Biochemist: The target is a VRR-NUC domain-containing protein: MTEAQLQQQMVIEFRNNYKGLIFAVPNGGSRNPIEAKNLKLTGSLAGVSDLIVIQQNRIIFVEVKIEKGIQSDAQIKFQNNVELLGFDYFLVRSLEEFKAIL

The starting design is a 91-residue minibinder: GKSLEQLKVEYARELYYLLKEANEYQIEAEEYMAEYKELKGESKGDKKEIKLSKDLAKYYEREAKRTFKRAKKVLKKFRKELKEQEKKENQ

What does the site look like?

Structural biologist: The target's strands supply Phe23, Ile52, Ile59 and Phe61, a helix adds Phe78, Val82 and Leu85, and loops contribute Asp50 and Phe87. All structures and binding effects here are predictions, not measurements. Each trial is compared with the template, the best design so far.

Biochemist: If Tyr16Ala went into the binder, would the complex be more or less stable?

Structural biologist: Less stable, by prediction. The swap removes an aromatic ring from helix 1, but neither design is placed reliably on the target, so contacts cannot explain the loss.

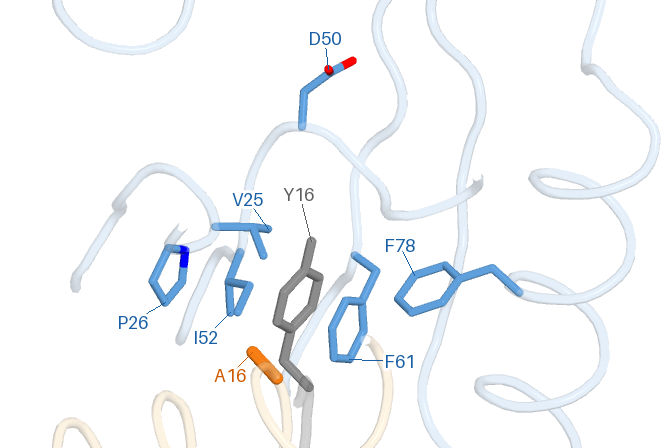
Tyr16Ala, with the old side chain gray, the new one orange, and target residues including Asp50, Phe61 and Phe78 blue. In every panel, a dashed line is a polar contact in that particular model; the text goes by what most predictions agree on, which may be fewer bonds.

Biochemist: Does Lys8Tyr reduce affinity?

Structural biologist: No, predicted affinity increases, and this becomes the template. The binder now has a defined placement, with Tyr8 on helix 1 against target Ile54, Asn57 and Ile59. A ring probably covers those isoleucines better than a flexible, charged lysine.

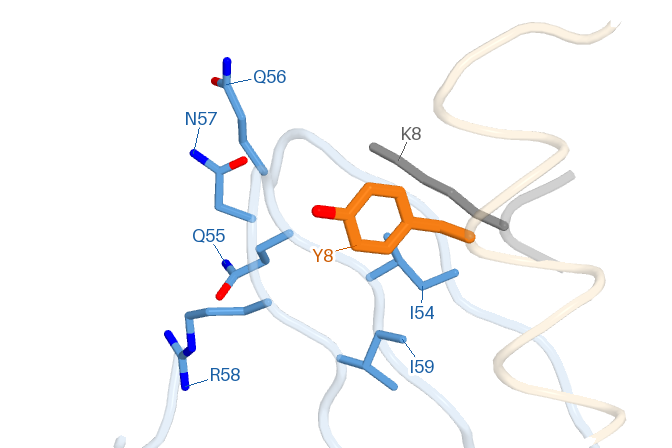
Lys8Tyr beside target Ile54, Asn57 and Ile59.

Biochemist: How would you characterise the impact of Leu19Pro on the bound state?

Structural biologist: The modelled bound state is greatly destabilised. Binder Leu19 nestles among target Phe78, Asn81, Val82 and Leu85; with proline, the placement becomes uncertain. Proline likely both sacrifices that packing and distorts helix 1, since it cannot donate a backbone hydrogen bond.

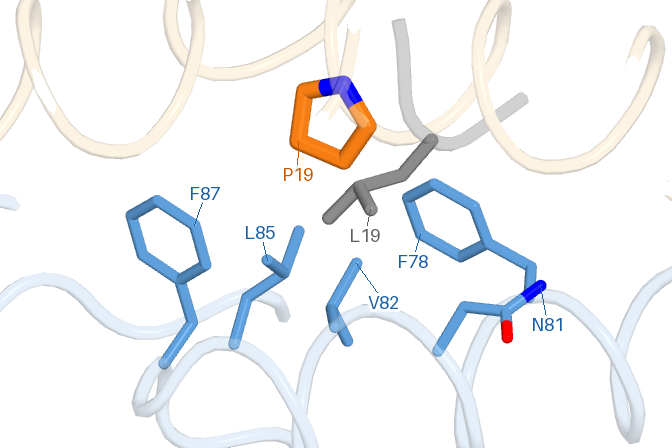
Leu19Pro with target Phe78, Val82 and Leu85.

Biochemist: Would Arg13Val/Tyr17Phe count as affinity-maturing?

Structural biologist: No, it sharply erodes predicted affinity. On helix 1, Arg13 meets target Phe23, and Tyr17 meets target Val25 and Gly29. The variant has no dependable binding mode. Valine's short reach or the missing tyrosine hydroxyl could be responsible, but this trial cannot separate them.

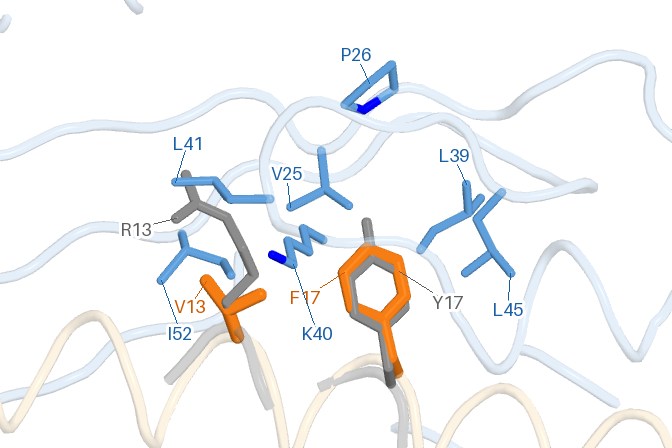
Arg13Val/Tyr17Phe with target Val25, Pro26 and Ile52.

Biochemist: Say what Leu75Val does to the interaction.

Structural biologist: It tightens the modelled interaction and joins the template. Like leucine, valine on helix 2 touches target Leu85 and Phe87. Binder Phe78 now reaches target Phe87, while binder Lys72 leaves target Leu85. The smaller side chain may let the helix settle more comfortably.

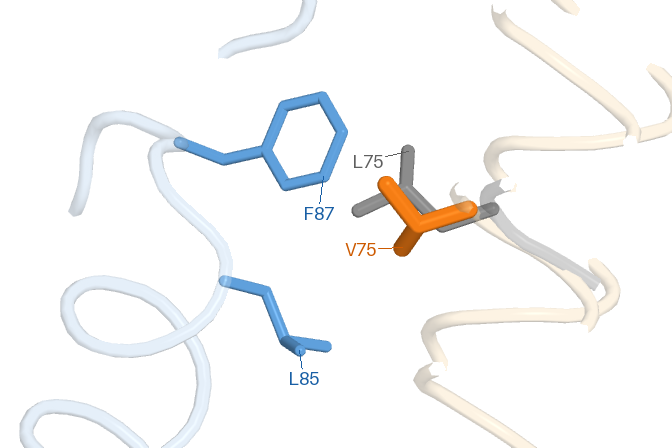
Leu75Val beside target Leu85 and Phe87.

Biochemist: With Tyr16Arg/Gln26Tyr, would the complex be more or less stable?

Structural biologist: Far less stable, the predictions say, with no clear docking position. On helix 1, Tyr16 lies against target Val25, Phe61 and Phe78 and hydrogen-bonds to target Asp50, while Gln26 touches target Lys77. Arginine's charge may suit that largely hydrophobic pocket poorly, though either swap could contribute.

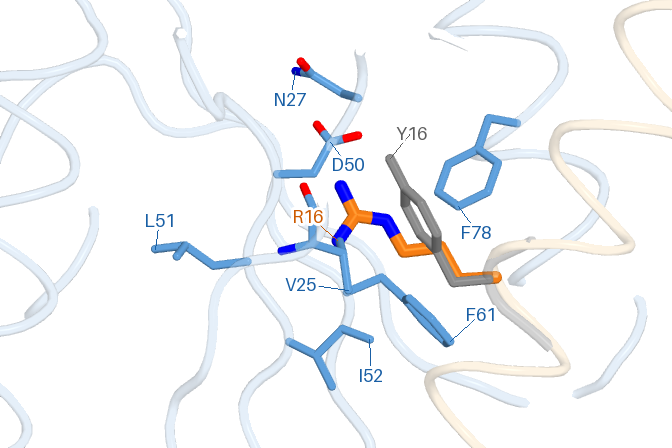
Tyr16Arg overlaid on the template's pose, with target Asp50, Phe61 and Phe78.

Biochemist: Does Lys20Met/Phe68Gly reduce affinity?

Structural biologist: Yes, computed affinity falls steeply, and the binder's position becomes unclear. Lys20 on helix 1 forms salt bridges with target Asp50 and Glu63; Phe68 on helix 2 covers target Asn81, Leu84 and Leu85. Methionine lacks the charge, and glycine removes the ring and favors helices poorly, so both are suspects.

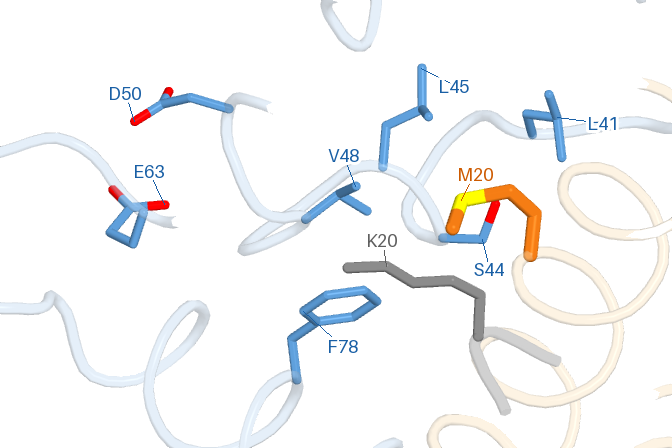
Lys20Met with target Asp50, Glu63 and Phe78.

Biochemist: How does Gln26Arg/Glu30Lys affect the bound state?

Structural biologist: It is predicted to be strongly destabilised. Both helix 1 residues contact target Lys77, Glu30 through a salt bridge, and the variant finds no convincing placement. Two new positive charges plausibly repel that lysine.

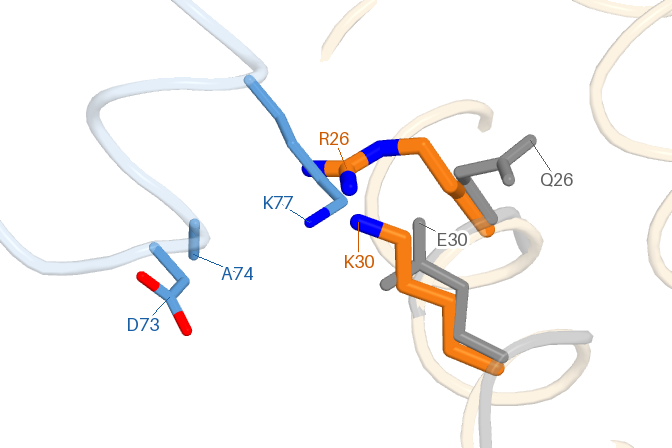
Gln26Arg/Glu30Lys overlaid on the template's pose, with target Asp73, Ala74 and Lys77.

Biochemist: Would Ala22Leu/Phe78Met be affinity-maturing?

Structural biologist: Yes, it matures predicted affinity, and both swaps enter the template. Leu22 on helix 1 reaches target Asn81, where alanine makes no lasting contact. Met78 on helix 2 keeps the ring's partners, target Ile59 and Phe87. Binder Tyr16 and Leu19 gain target Ile52 and Phe61 respectively, and binder Gln26 trades target Lys77 for a hydrogen bond to Asn81, although binder Lys20 loses target Glu63. Fuller packing may explain the gain, but neither swap can be credited alone.

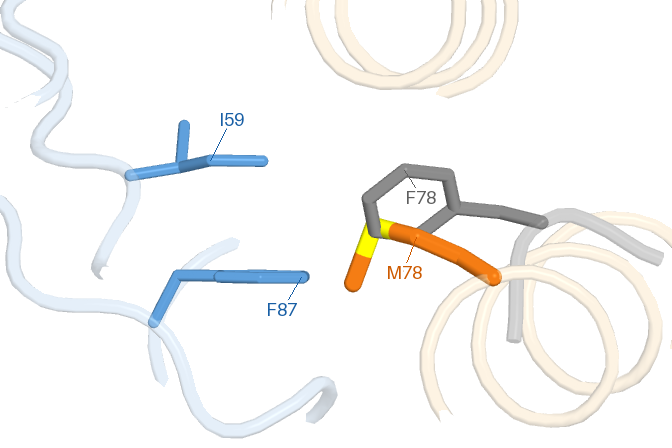
Binder Phe78Met beside target Ile59 and Phe87.

Biochemist: What does Ala71Met do to the interaction?

Structural biologist: It loosens it, in the model. Either side chain on helix 2 touches target Leu85, and the variant even adds contacts elsewhere, so the contacts leave this unexplained. Methionine may simply be too bulky here.

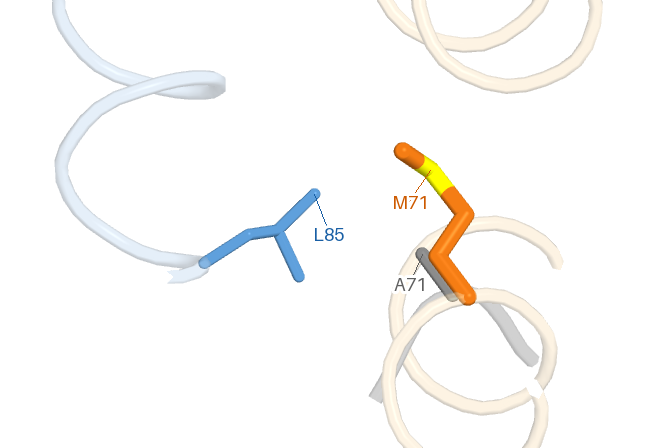
Ala71Met beside target Leu85.

Biochemist: If Val75Trp went in, would the complex be more or less stable?

Structural biologist: Much less stable, as modelled. Tryptophan keeps target Phe87, reaches Ile59 and hydrogen-bonds to the target's Leu85 backbone, but the binder shifts and its Tyr8 loses target Asn57 and Ile59. With valine ahead of both leucine and tryptophan, space at this helix 2 position seems limited.

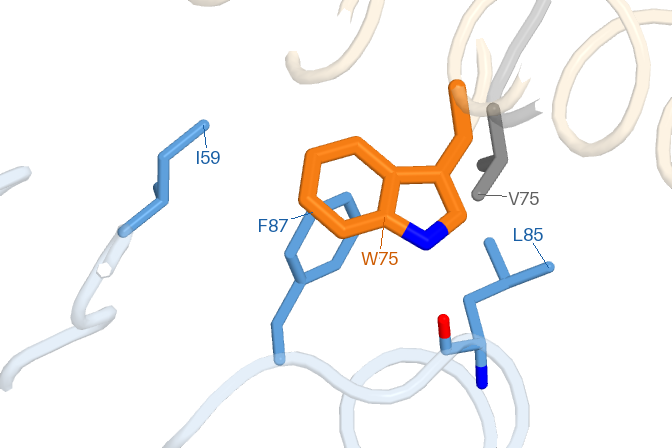
Val75Trp with target Ile59, Leu85 and Phe87.

Biochemist: Does Tyr17Leu reduce affinity?

Structural biologist: No, predicted affinity seems steady, and the template keeps tyrosine. Leucine on helix 1 gives up a hydrogen bond to the target's Pro26 backbone and finds no regular partner, suggesting that bond is dispensable.

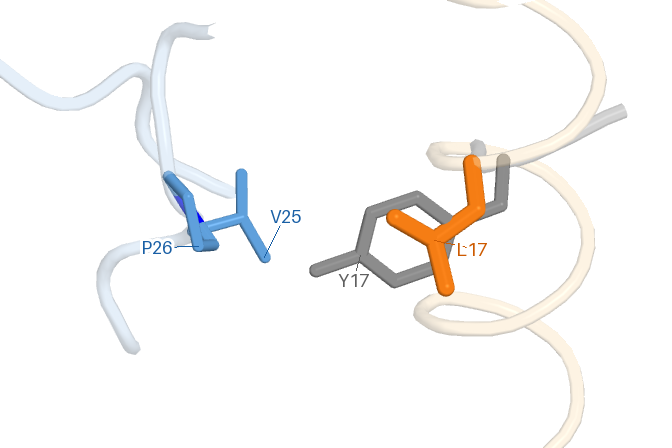
Tyr17Leu near target Val25 and Pro26.

Biochemist: How would you characterise the bound state with Tyr8Ala?

Structural biologist: Destabilised, by prediction. Alanine retains target Ile54 but loses Ile59 and Asn57, including a hydrogen bond to the latter's backbone. The binder shifts, and its Lys20 parts from target Asp50. Tyrosine outperforms both lysine and alanine, so it probably anchors this end of helix 1.

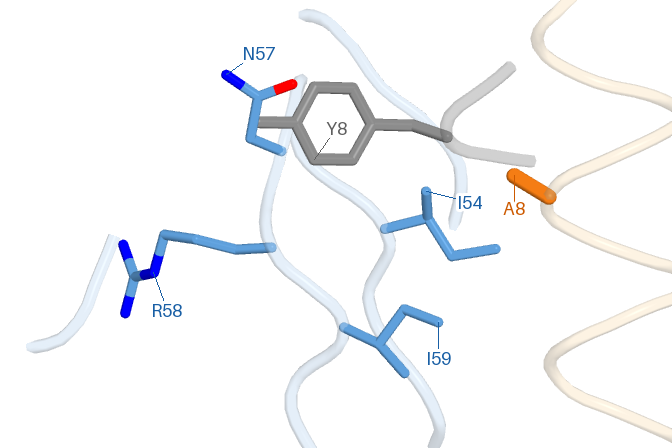
Tyr8Ala with target Ile54, Asn57 and Ile59.

Biochemist: Would Lys20Val be considered affinity-maturing?

Structural biologist: No, it erodes computed affinity. Lysine pairs with target Asp50 and leans on target Phe78; valine meets target Val48 instead. The binder moves, and its Tyr16 loses the hydrogen bond to Asp50. The salt bridge may help hold helix 1 in register.

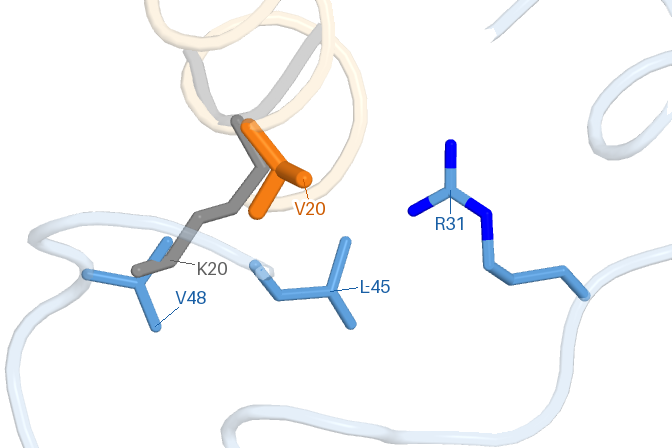
Lys20Val, with the template overlaid on the new pose, near target Arg31, Leu45 and Val48.

Biochemist: Say what Ala12Glu/Asn23Asp does to the interaction.

Structural biologist: It is expected to loosen it severely, leaving no trustworthy placement. On helix 1, Ala12 fits against target Ile52 and Ile59, while Asn23 touches target Phe78 and hydrogen-bonds to the target's Ala74 backbone. Glutamate would bury a charge, and aspartate lacks asparagine's hydrogen-bond donor; either could account for the loss.

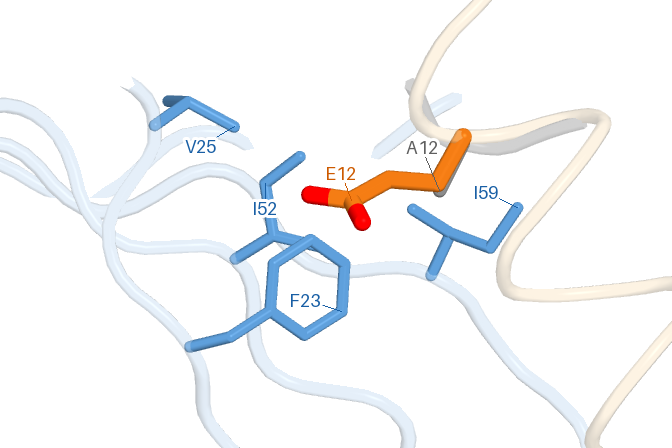
Ala12Glu overlaid on the template's pose, with target Phe23, Ile52 and Ile59.

Biochemist: Would Glu31Ile make the complex more or less stable?

Structural biologist: About equally stable in the predictions, so the template stands. Glu31 on helix 1 forms a salt bridge with target Lys37, whereas isoleucine has no persistent contact. That bridge may be worth little, or be offset by a new hydrogen bond from binder Tyr16 to the target's Pro26 backbone.

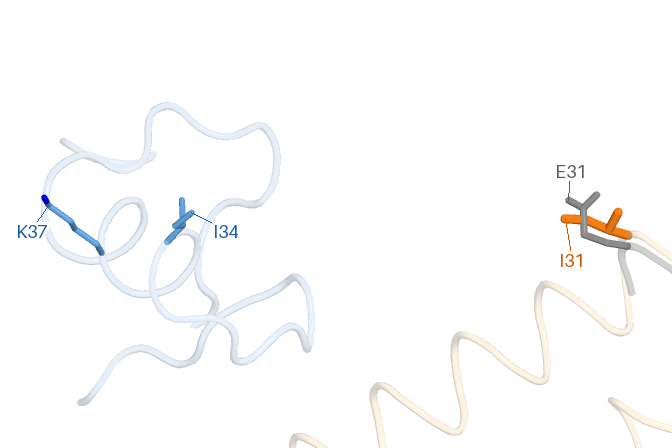
Glu31Ile near target Ile34 and Lys37.

Biochemist: Does Lys20Phe reduce affinity?

Structural biologist: Yes, predicted affinity decreases. The ring exchanges target Asp50 and Phe78 for Ala46 and Val48. As with valine, the binder shifts, separating its Ala12 from target Ile52 and breaking its Tyr16 hydrogen bond to Asp50. Hydrophobic contact seems a poor substitute for the charge pair.

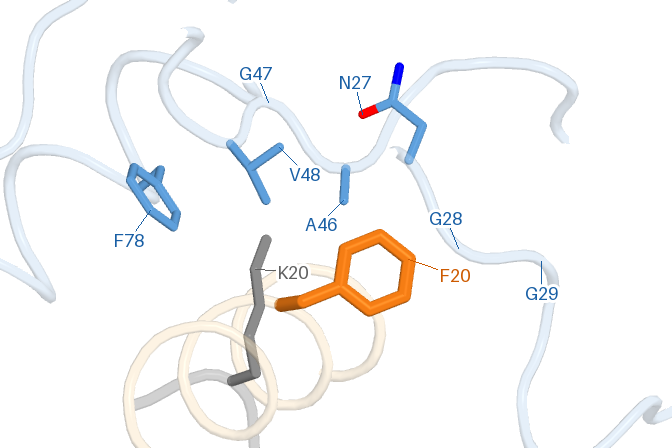
Lys20Phe with target Ala46, Val48 and Phe78.

Biochemist: Which design ranks best overall?

Structural biologist: The one carrying Lys8Tyr/Ala22Leu/Leu75Val/Phe78Met, which has a confidently modelled interface and is predicted to bind far better than the start: GKSLEQLYVEYARELYYLLKELNEYQIEAEEYMAEYKELKGESKGDKKEIKLSKDLAKYYEREAKRTFKRAKKVVKKMRKELKEQEKKENQ

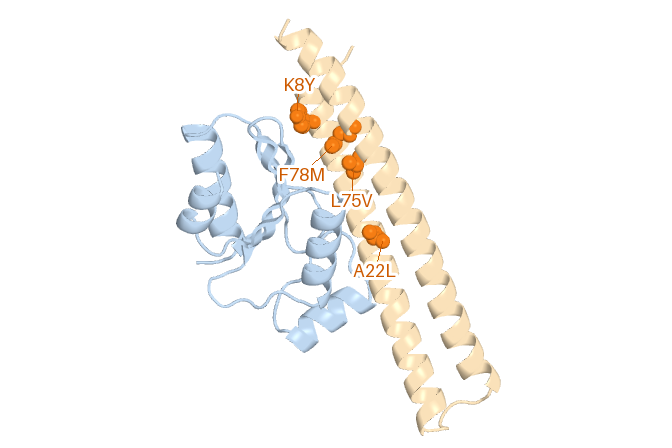
The final complex, with the target pale blue, the binder pale orange and side chains that differ from the start as orange spheres.

Biochemist: What does this target want from a binder?

Structural biologist: The predictions favor an interface carried mainly by helix 1: tyrosine at 8 over target Ile54 and Ile59, tyrosine at 16 to combine hydrophobic packing with a hydrogen bond to target Asp50, leucine at 19 against the target's helix, and lysine at 20 to pair with Asp50. On helix 2 they favor compact side chains, Ala71 and Val75, against target Leu85.

Support for binder Ala12, Leu22, Asn23, Glu30, Phe68 and Met78 comes only from paired swaps, while positions 17 and 31 each tolerate a hydrophobic replacement. The predictions argue against proline at 19, hydrophobic residues at 20 and bulk at 71 or 75, and more tentatively against a buried charge at 12 or positive charges facing target Lys77.